# Fitting a nanobody to a helical bacteriophage protein

A surface that mixes hydrophobic and acidic side chains poses a chemical problem: a binder must cover the nonpolar groups without stripping nearby charges of water and leaving them unpaired. The target here, a bacteriophage protein from Enterobacteriaceae, presented such a surface on its helices and adjoining loops.

Target sequence: MRETTSQQDNYEGICLEPDSFAVNVYHLLHATQVLHMSSNHETKTLGSEILSFACEYTKAAAEKELAQ

Starting nanobody (VHH): EVQLVESGGGLVQPGGSLRLSCAASGVTGSTILLGWFRQAPGKGREFVATHTNSGGRDRTNYADSVKGRFTISRDNAGNSVYLQMNSLRAEDTAVYYCLFLILRTTRGSNGGVYWGQGTQVTVSS

All structures were computed, and every outcome was a judgement of a predicted interface, not a measurement. Residues are numbered sequentially along each chain, not by an antibody scheme. Every mutation was made in the binder, and each mutant was built from and compared with the running best.

## 1. L103D

L103D was predicted to be strongly deleterious. In CDR3, L103 had packed against target I14, N24, L28 and F53, a largely hydrophobic group. With aspartate, the binder could not be placed with confidence, so its new contacts were unknown. Burying a carboxylate there would probably cost hydration with little in return.

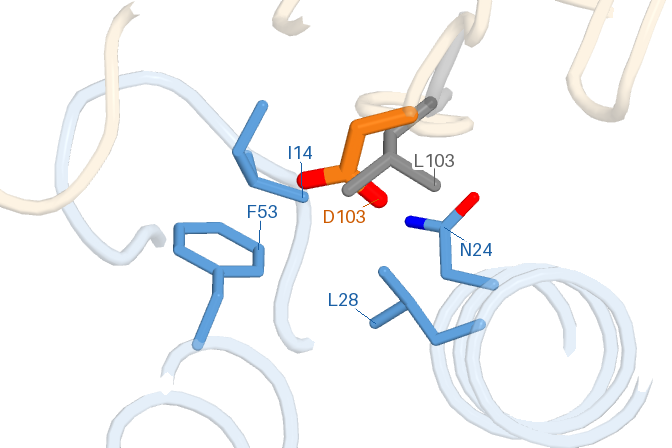
L103D laid onto the earlier design's pose near target I14, N24, L28 and F53, with the old side chain gray, the new one orange and target residues blue. In every panel, a dashed line is a polar contact in that particular model; a bond that most other predictions lack is treated as absent in the text.

## 2. G112L

The prediction for G112L was strongly deleterious. This CDR3 glycine had only grazed target H27. Leucine packed against that ring and binder G111 gained a backbone hydrogen bond to it, while binder T105 lost its packing on target G13. These modest changes did not explain so large a setback. The starting design remained the running best.

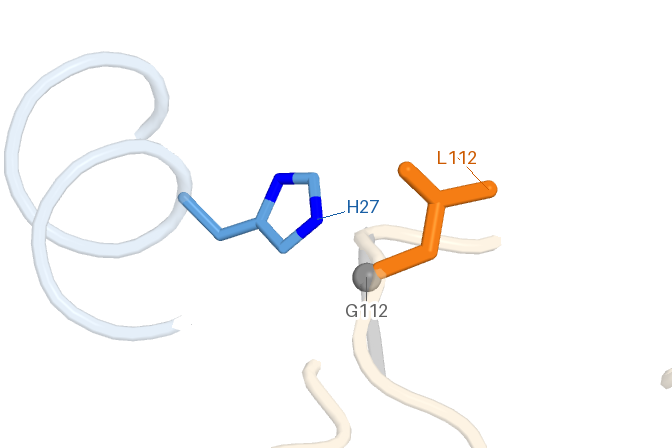
G112L beside target H27.

## 3. G56D

G56D was predicted to be neutral. Both glycine and aspartate at this CDR2 position merely brushed target E12. The like charges were presumably too loosely associated to repel much, and the mutation was not kept.

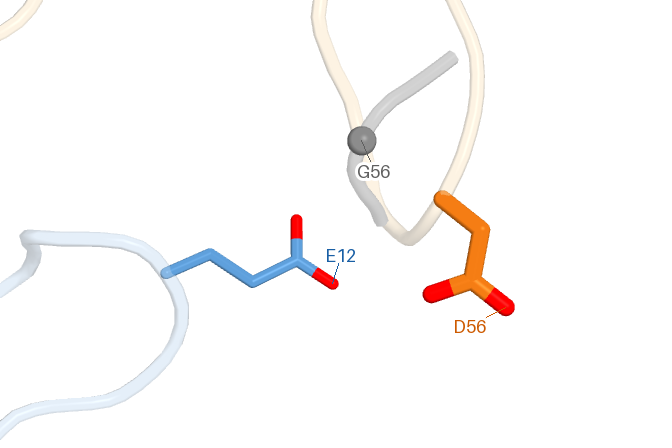
G56D near target E12.

## 4. G56M and R59K

Together, G56M and R59K were predicted to be neutral. In CDR2, M56 reached the hydrophobic target residues I50 and F53, while K59 preserved arginine's salt bridge to target E49 and also packed against it. Binder K67 gained a salt bridge to target E42.

However, binder F37, F47 and S54 lost packing on target L35, E42 and F53, respectively. Gains and losses may have cancelled, and neither mutation was retained.

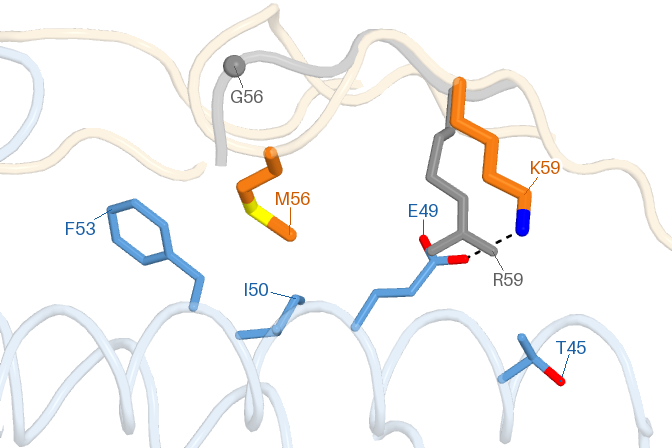
G56M and R59K with target T45, E49, I50 and F53, the old binder laid onto the new pose.

## 5. R104K

R104K was predicted to be beneficial and became the running best. Like arginine, lysine at this CDR3 position packed on target S20 and V23, formed a backbone-to-backbone hydrogen bond with target C15, and made a backbone hydrogen bond to target N24. The slimmer side chain may have fitted more easily, but the unchanged contacts did not account for the gain.

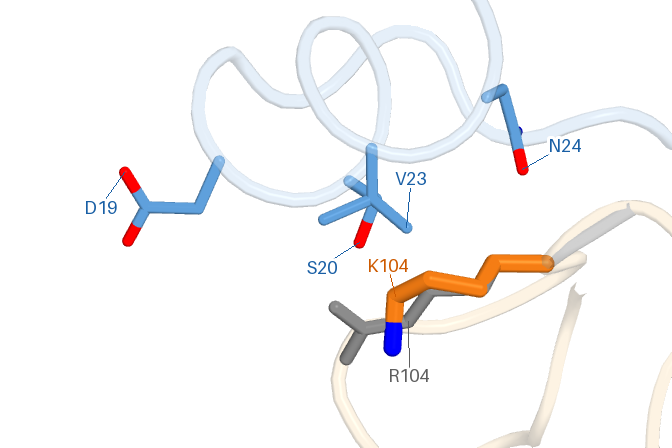
R104K among target D19, S20, V23 and N24.

## 6. S54L and R107P

The pair S54L and R107P was predicted to be beneficial, and both were carried forward. In CDR2, serine had packed only on target F53, whereas leucine also covered target E49 and I50. In CDR3, proline exchanged arginine's salt bridge to target D19 for packing on target C15 and E17. Framework F37 lost contact with target L35 and L46, and framework F47 lost packing on target T43.

Leucine plausibly buried more nonpolar surface, and proline may have steadied its loop, but their contributions could not be separated.

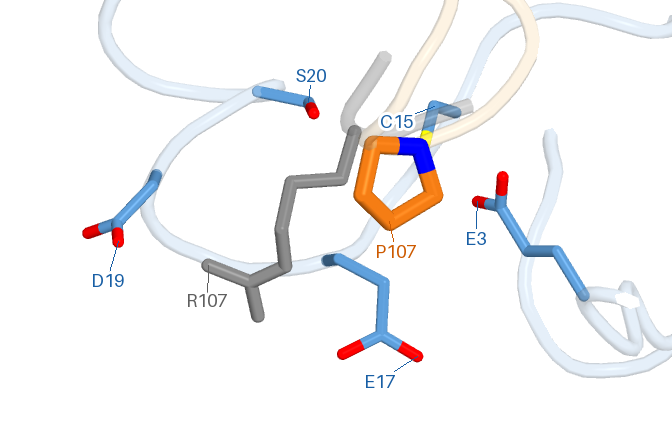
R107P with target E3, C15, E17, D19 and S20.

## 7. T52P and P107R

Combining T52P with the reversion P107R was predicted to be deleterious. In CDR2, T52 had lightly touched target L46, while proline made no lasting contact. R107 recovered the salt bridge to target D19 in place of proline's packing on target C15 and E17, and binder L54 lost its contact with target E49.

Proline at 52 may have distorted CDR2, the reversion may have been costly, or both. The restored salt bridge did not save the mutant, which was discarded.

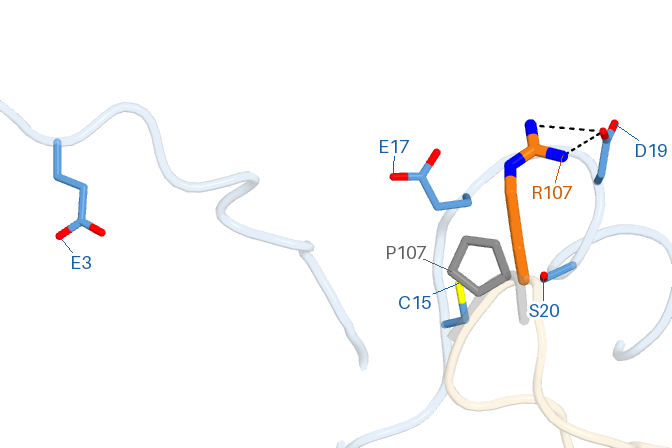
P107R with target E3, C15, E17, D19 and S20.

## 8. I32L and L33P

I32L with L33P gave a deleterious prediction and was dropped. In CDR1, I32 had skimmed target L28, and L33 had packed on target L46 and I50. Neither replacement held a steady contact. Binder L34 picked up target I50, and binder F47 packed on target N40 and T43, evidently without compensating.

Proline lacks both leucine's reach and a backbone NH, making L33P a plausible cause, although it was not tested alone.

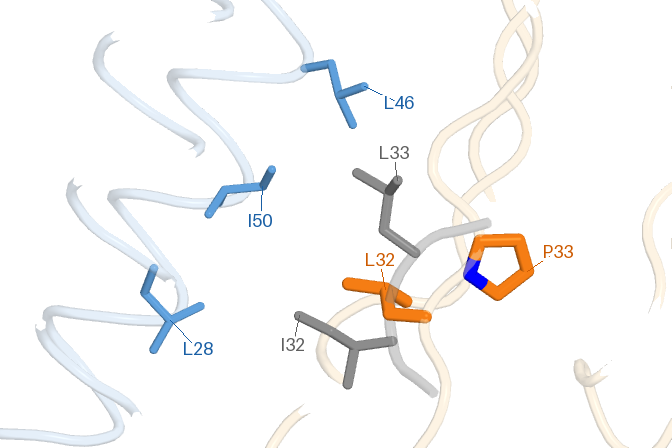
I32L and L33P near target L28, L46 and I50.

## 9. L33M

L33M was predicted to be neutral, so leucine stayed. Methionine preserved the packing on target L46 and I50, and binder F47 regained packing on target T43. This patch appeared to accept another flexible hydrophobic side chain of similar size.

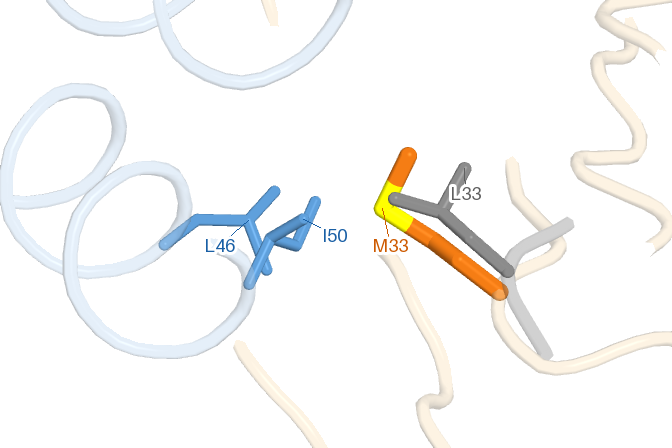
L33M against target L46 and I50.

## 10. L101N

A strongly deleterious effect was predicted for L101N. In the running best, this CDR3 leucine lay lightly against target H27 and A31, and asparagine kept only the faint contact with A31. Binder F37 and F47 gained packing on target L35 and T43, but the mutant was rejected.

Such light contacts hardly explained the penalty. Leucine may have sheltered nonpolar surface or supported the loop in a way that a polar amide could not.

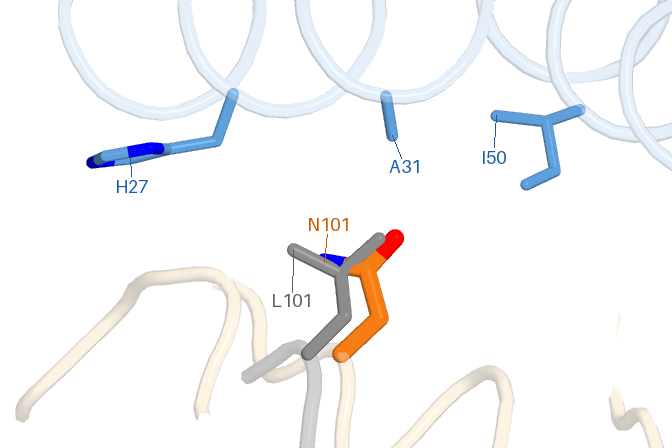
L101N near target H27, A31 and I50.

## 11. S30F

S30F was predicted to be neutral. Serine in CDR1 had just reached target I14, and phenylalanine packed against it. Although chemically well matched, this contact may have been too peripheral to matter, and serine was retained.

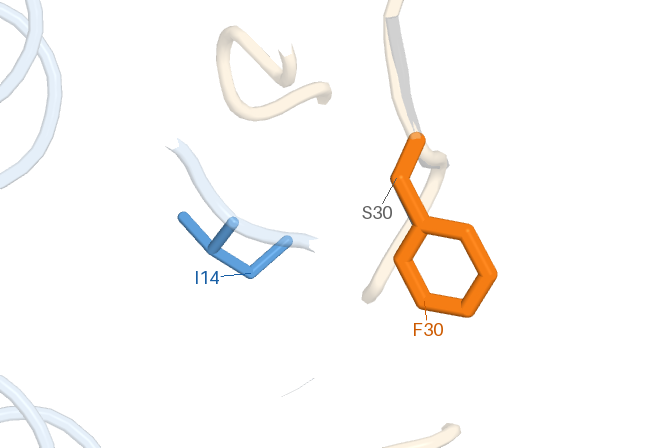
S30F beside target I14.

## 12. G108L and G112L

The CDR3 double mutant G108L and G112L was predicted to be neutral and was not adopted. Position 108 had no stable target contact with either residue, and position 112 only skirted target H27 before and after. Binder F37 gained packing on target L35, binder F47 gained packing and a backbone hydrogen bond with target T43, and binder T50 lost target L46.

G112L had been strongly deleterious in mutant 2. Its effect therefore seemed to depend on context, either the mutations since adopted or the accompanying G108L.

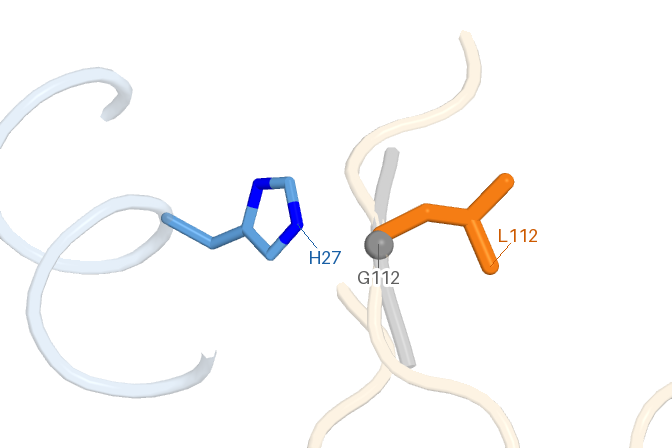
G112L near target H27.

## 13. G55S

For G55S, the predicted effect was neutral. This CDR2 glycine had brushed target E12 and F53, and serine formed a hydrogen bond to E12. Binder F37 and F47 again picked up target L35 and T43. A hydrogen bond that simply replaces one to water often gains little, which may have applied here. The running best was unchanged.

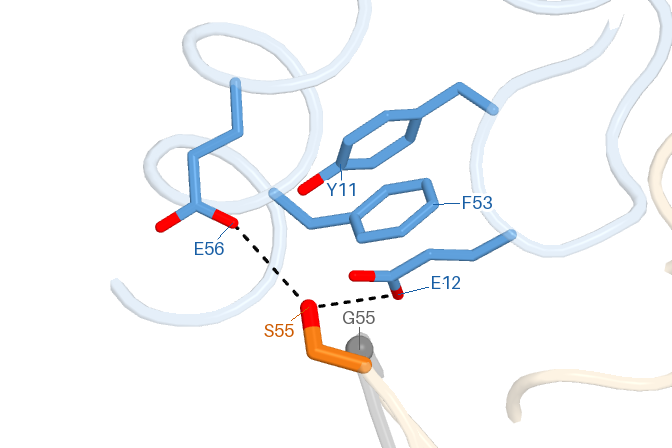
G55S with target Y11, E12, F53 and E56.

## 14. G112T

G112T was predicted to be neutral and was set aside. Threonine, like glycine, made only glancing contact with target H27. The changes at binder F37, F47 and T50 repeated those of mutant 12. In this background, position 112 apparently tolerated a side chain without profiting from it.

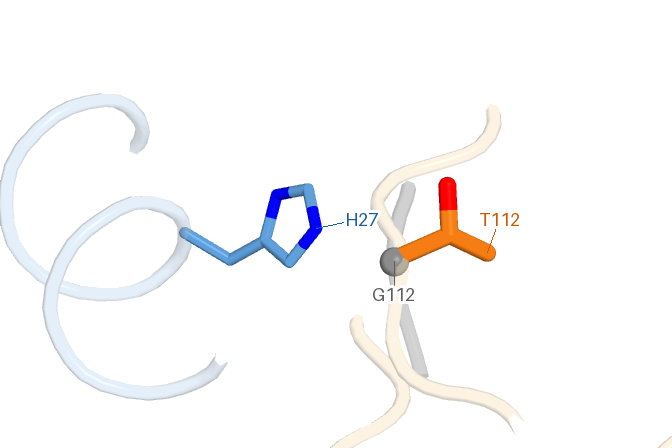
G112T near target H27.

## 15. S30K

The prediction for S30K was neutral, leaving serine in place. Where serine had scarcely met target I14, lysine packed against it and hydrogen-bonded to the backbone of target E12. Ordering a long, flexible side chain may have cost about as much as these contacts returned.

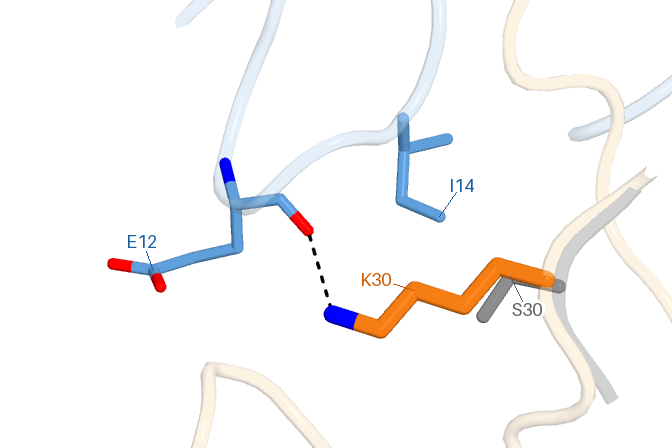
S30K with target E12 and I14.

## 16. G111Q

G111Q was predicted to be neutral. In CDR3, glutamine replaced glycine's faint touch on target H27 with a hydrogen bond and also packed on target V23. The contacts did not reveal why no benefit followed, though lost backbone freedom could have offset them. The mutation was not kept.

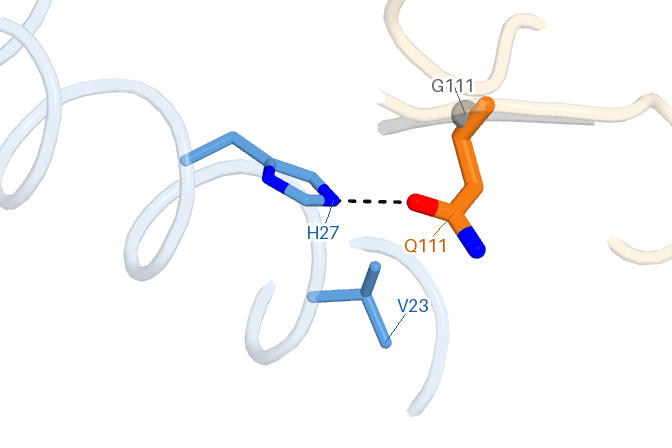
G111Q beside target V23 and H27.

## 17. V113L

V113L was predicted to be beneficial and became the running best. This CDR3 valine had only grazed target H27, whereas the longer leucine packed on target A31. Binder L101 now packed on target H27, and binder F37 and F47 regained target L35 and T43.

Those framework contacts had also returned in neutral and deleterious mutants. The likelier source of the gain was thus closer nonpolar packing along the helix, where the small alanine left room for leucine.

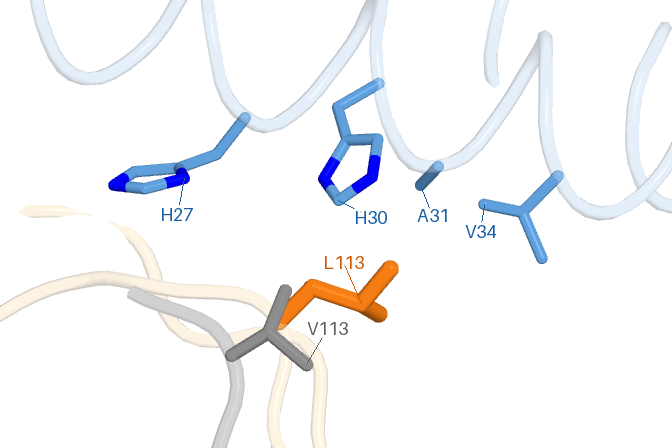
V113L with target H27, H30, A31 and V34.

## 18. S30Y

S30Y was predicted to be deleterious and was discarded. Tyrosine turned serine's slight contact with target I14 into packing, as phenylalanine and lysine had done with neutral results. The contacts left the difference unexplained. The added hydroxyl may have been poorly accommodated, or the background, now containing L113, may have mattered.

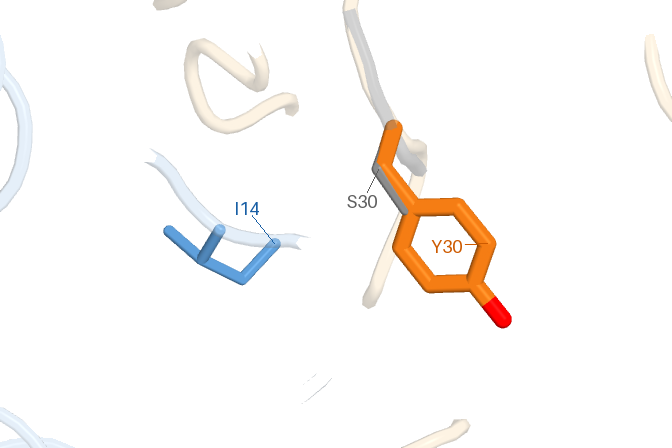
S30Y beside target I14.

## The resulting design

The overall best was mutant 17, carrying S54L, R104K, R107P and V113L. Its modelled interface was confident, and it was predicted to be a large improvement on the start.

Final sequence: EVQLVESGGGLVQPGGSLRLSCAASGVTGSTILLGWFRQAPGKGREFVATHTNLGGRDRTNYADSVKGRFTISRDNAGNSVYLQMNSLRAEDTAVYYCLFLILKTTPGSNGGLYWGQGTQVTVSS

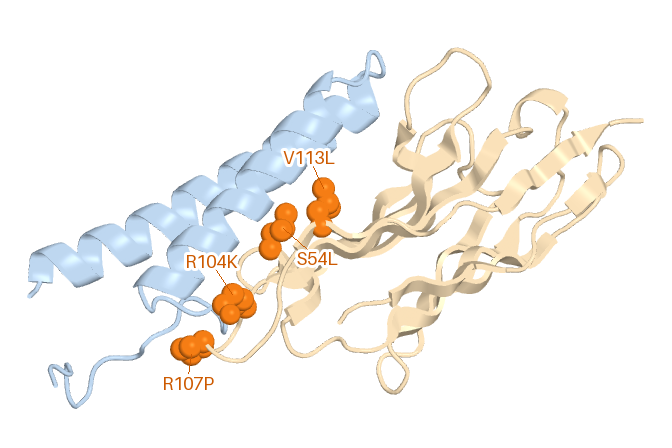
The final complex, with the target pale blue, the binder pale orange and the side chains that differ from the start shown as orange spheres.

## What the predictions favored

The predictions favored hydrophobic coverage of the target helices. Binder L103 lay on target I14, N24 and L28, and binder L101 and L113 met at target A31. Leucine or methionine at binder 33 covered target L46 and I50, while binder I32 and L54 covered target F53. Framework F37 and F47 extended the interface to target L35, L46, E42 and T43.

Around this core, lysine was preferred to arginine at binder 104, whose backbone paired with target C15. Proline at 107 was favored in combination with L54. Binder R57 and R59 supplied positive charges for target E56 and E49, although their necessity was not tested.

The changes to avoid were aspartate at binder 103, asparagine at 101, tyrosine at 30, and the combinations that put proline at 33 or 52. Leucine at 112 was risky, and extra contacts from 30, 55, 56 and 111 brought no predicted advantage. Above all, the predictions favored keeping the central side chains nonpolar and closely fitted to the target helices.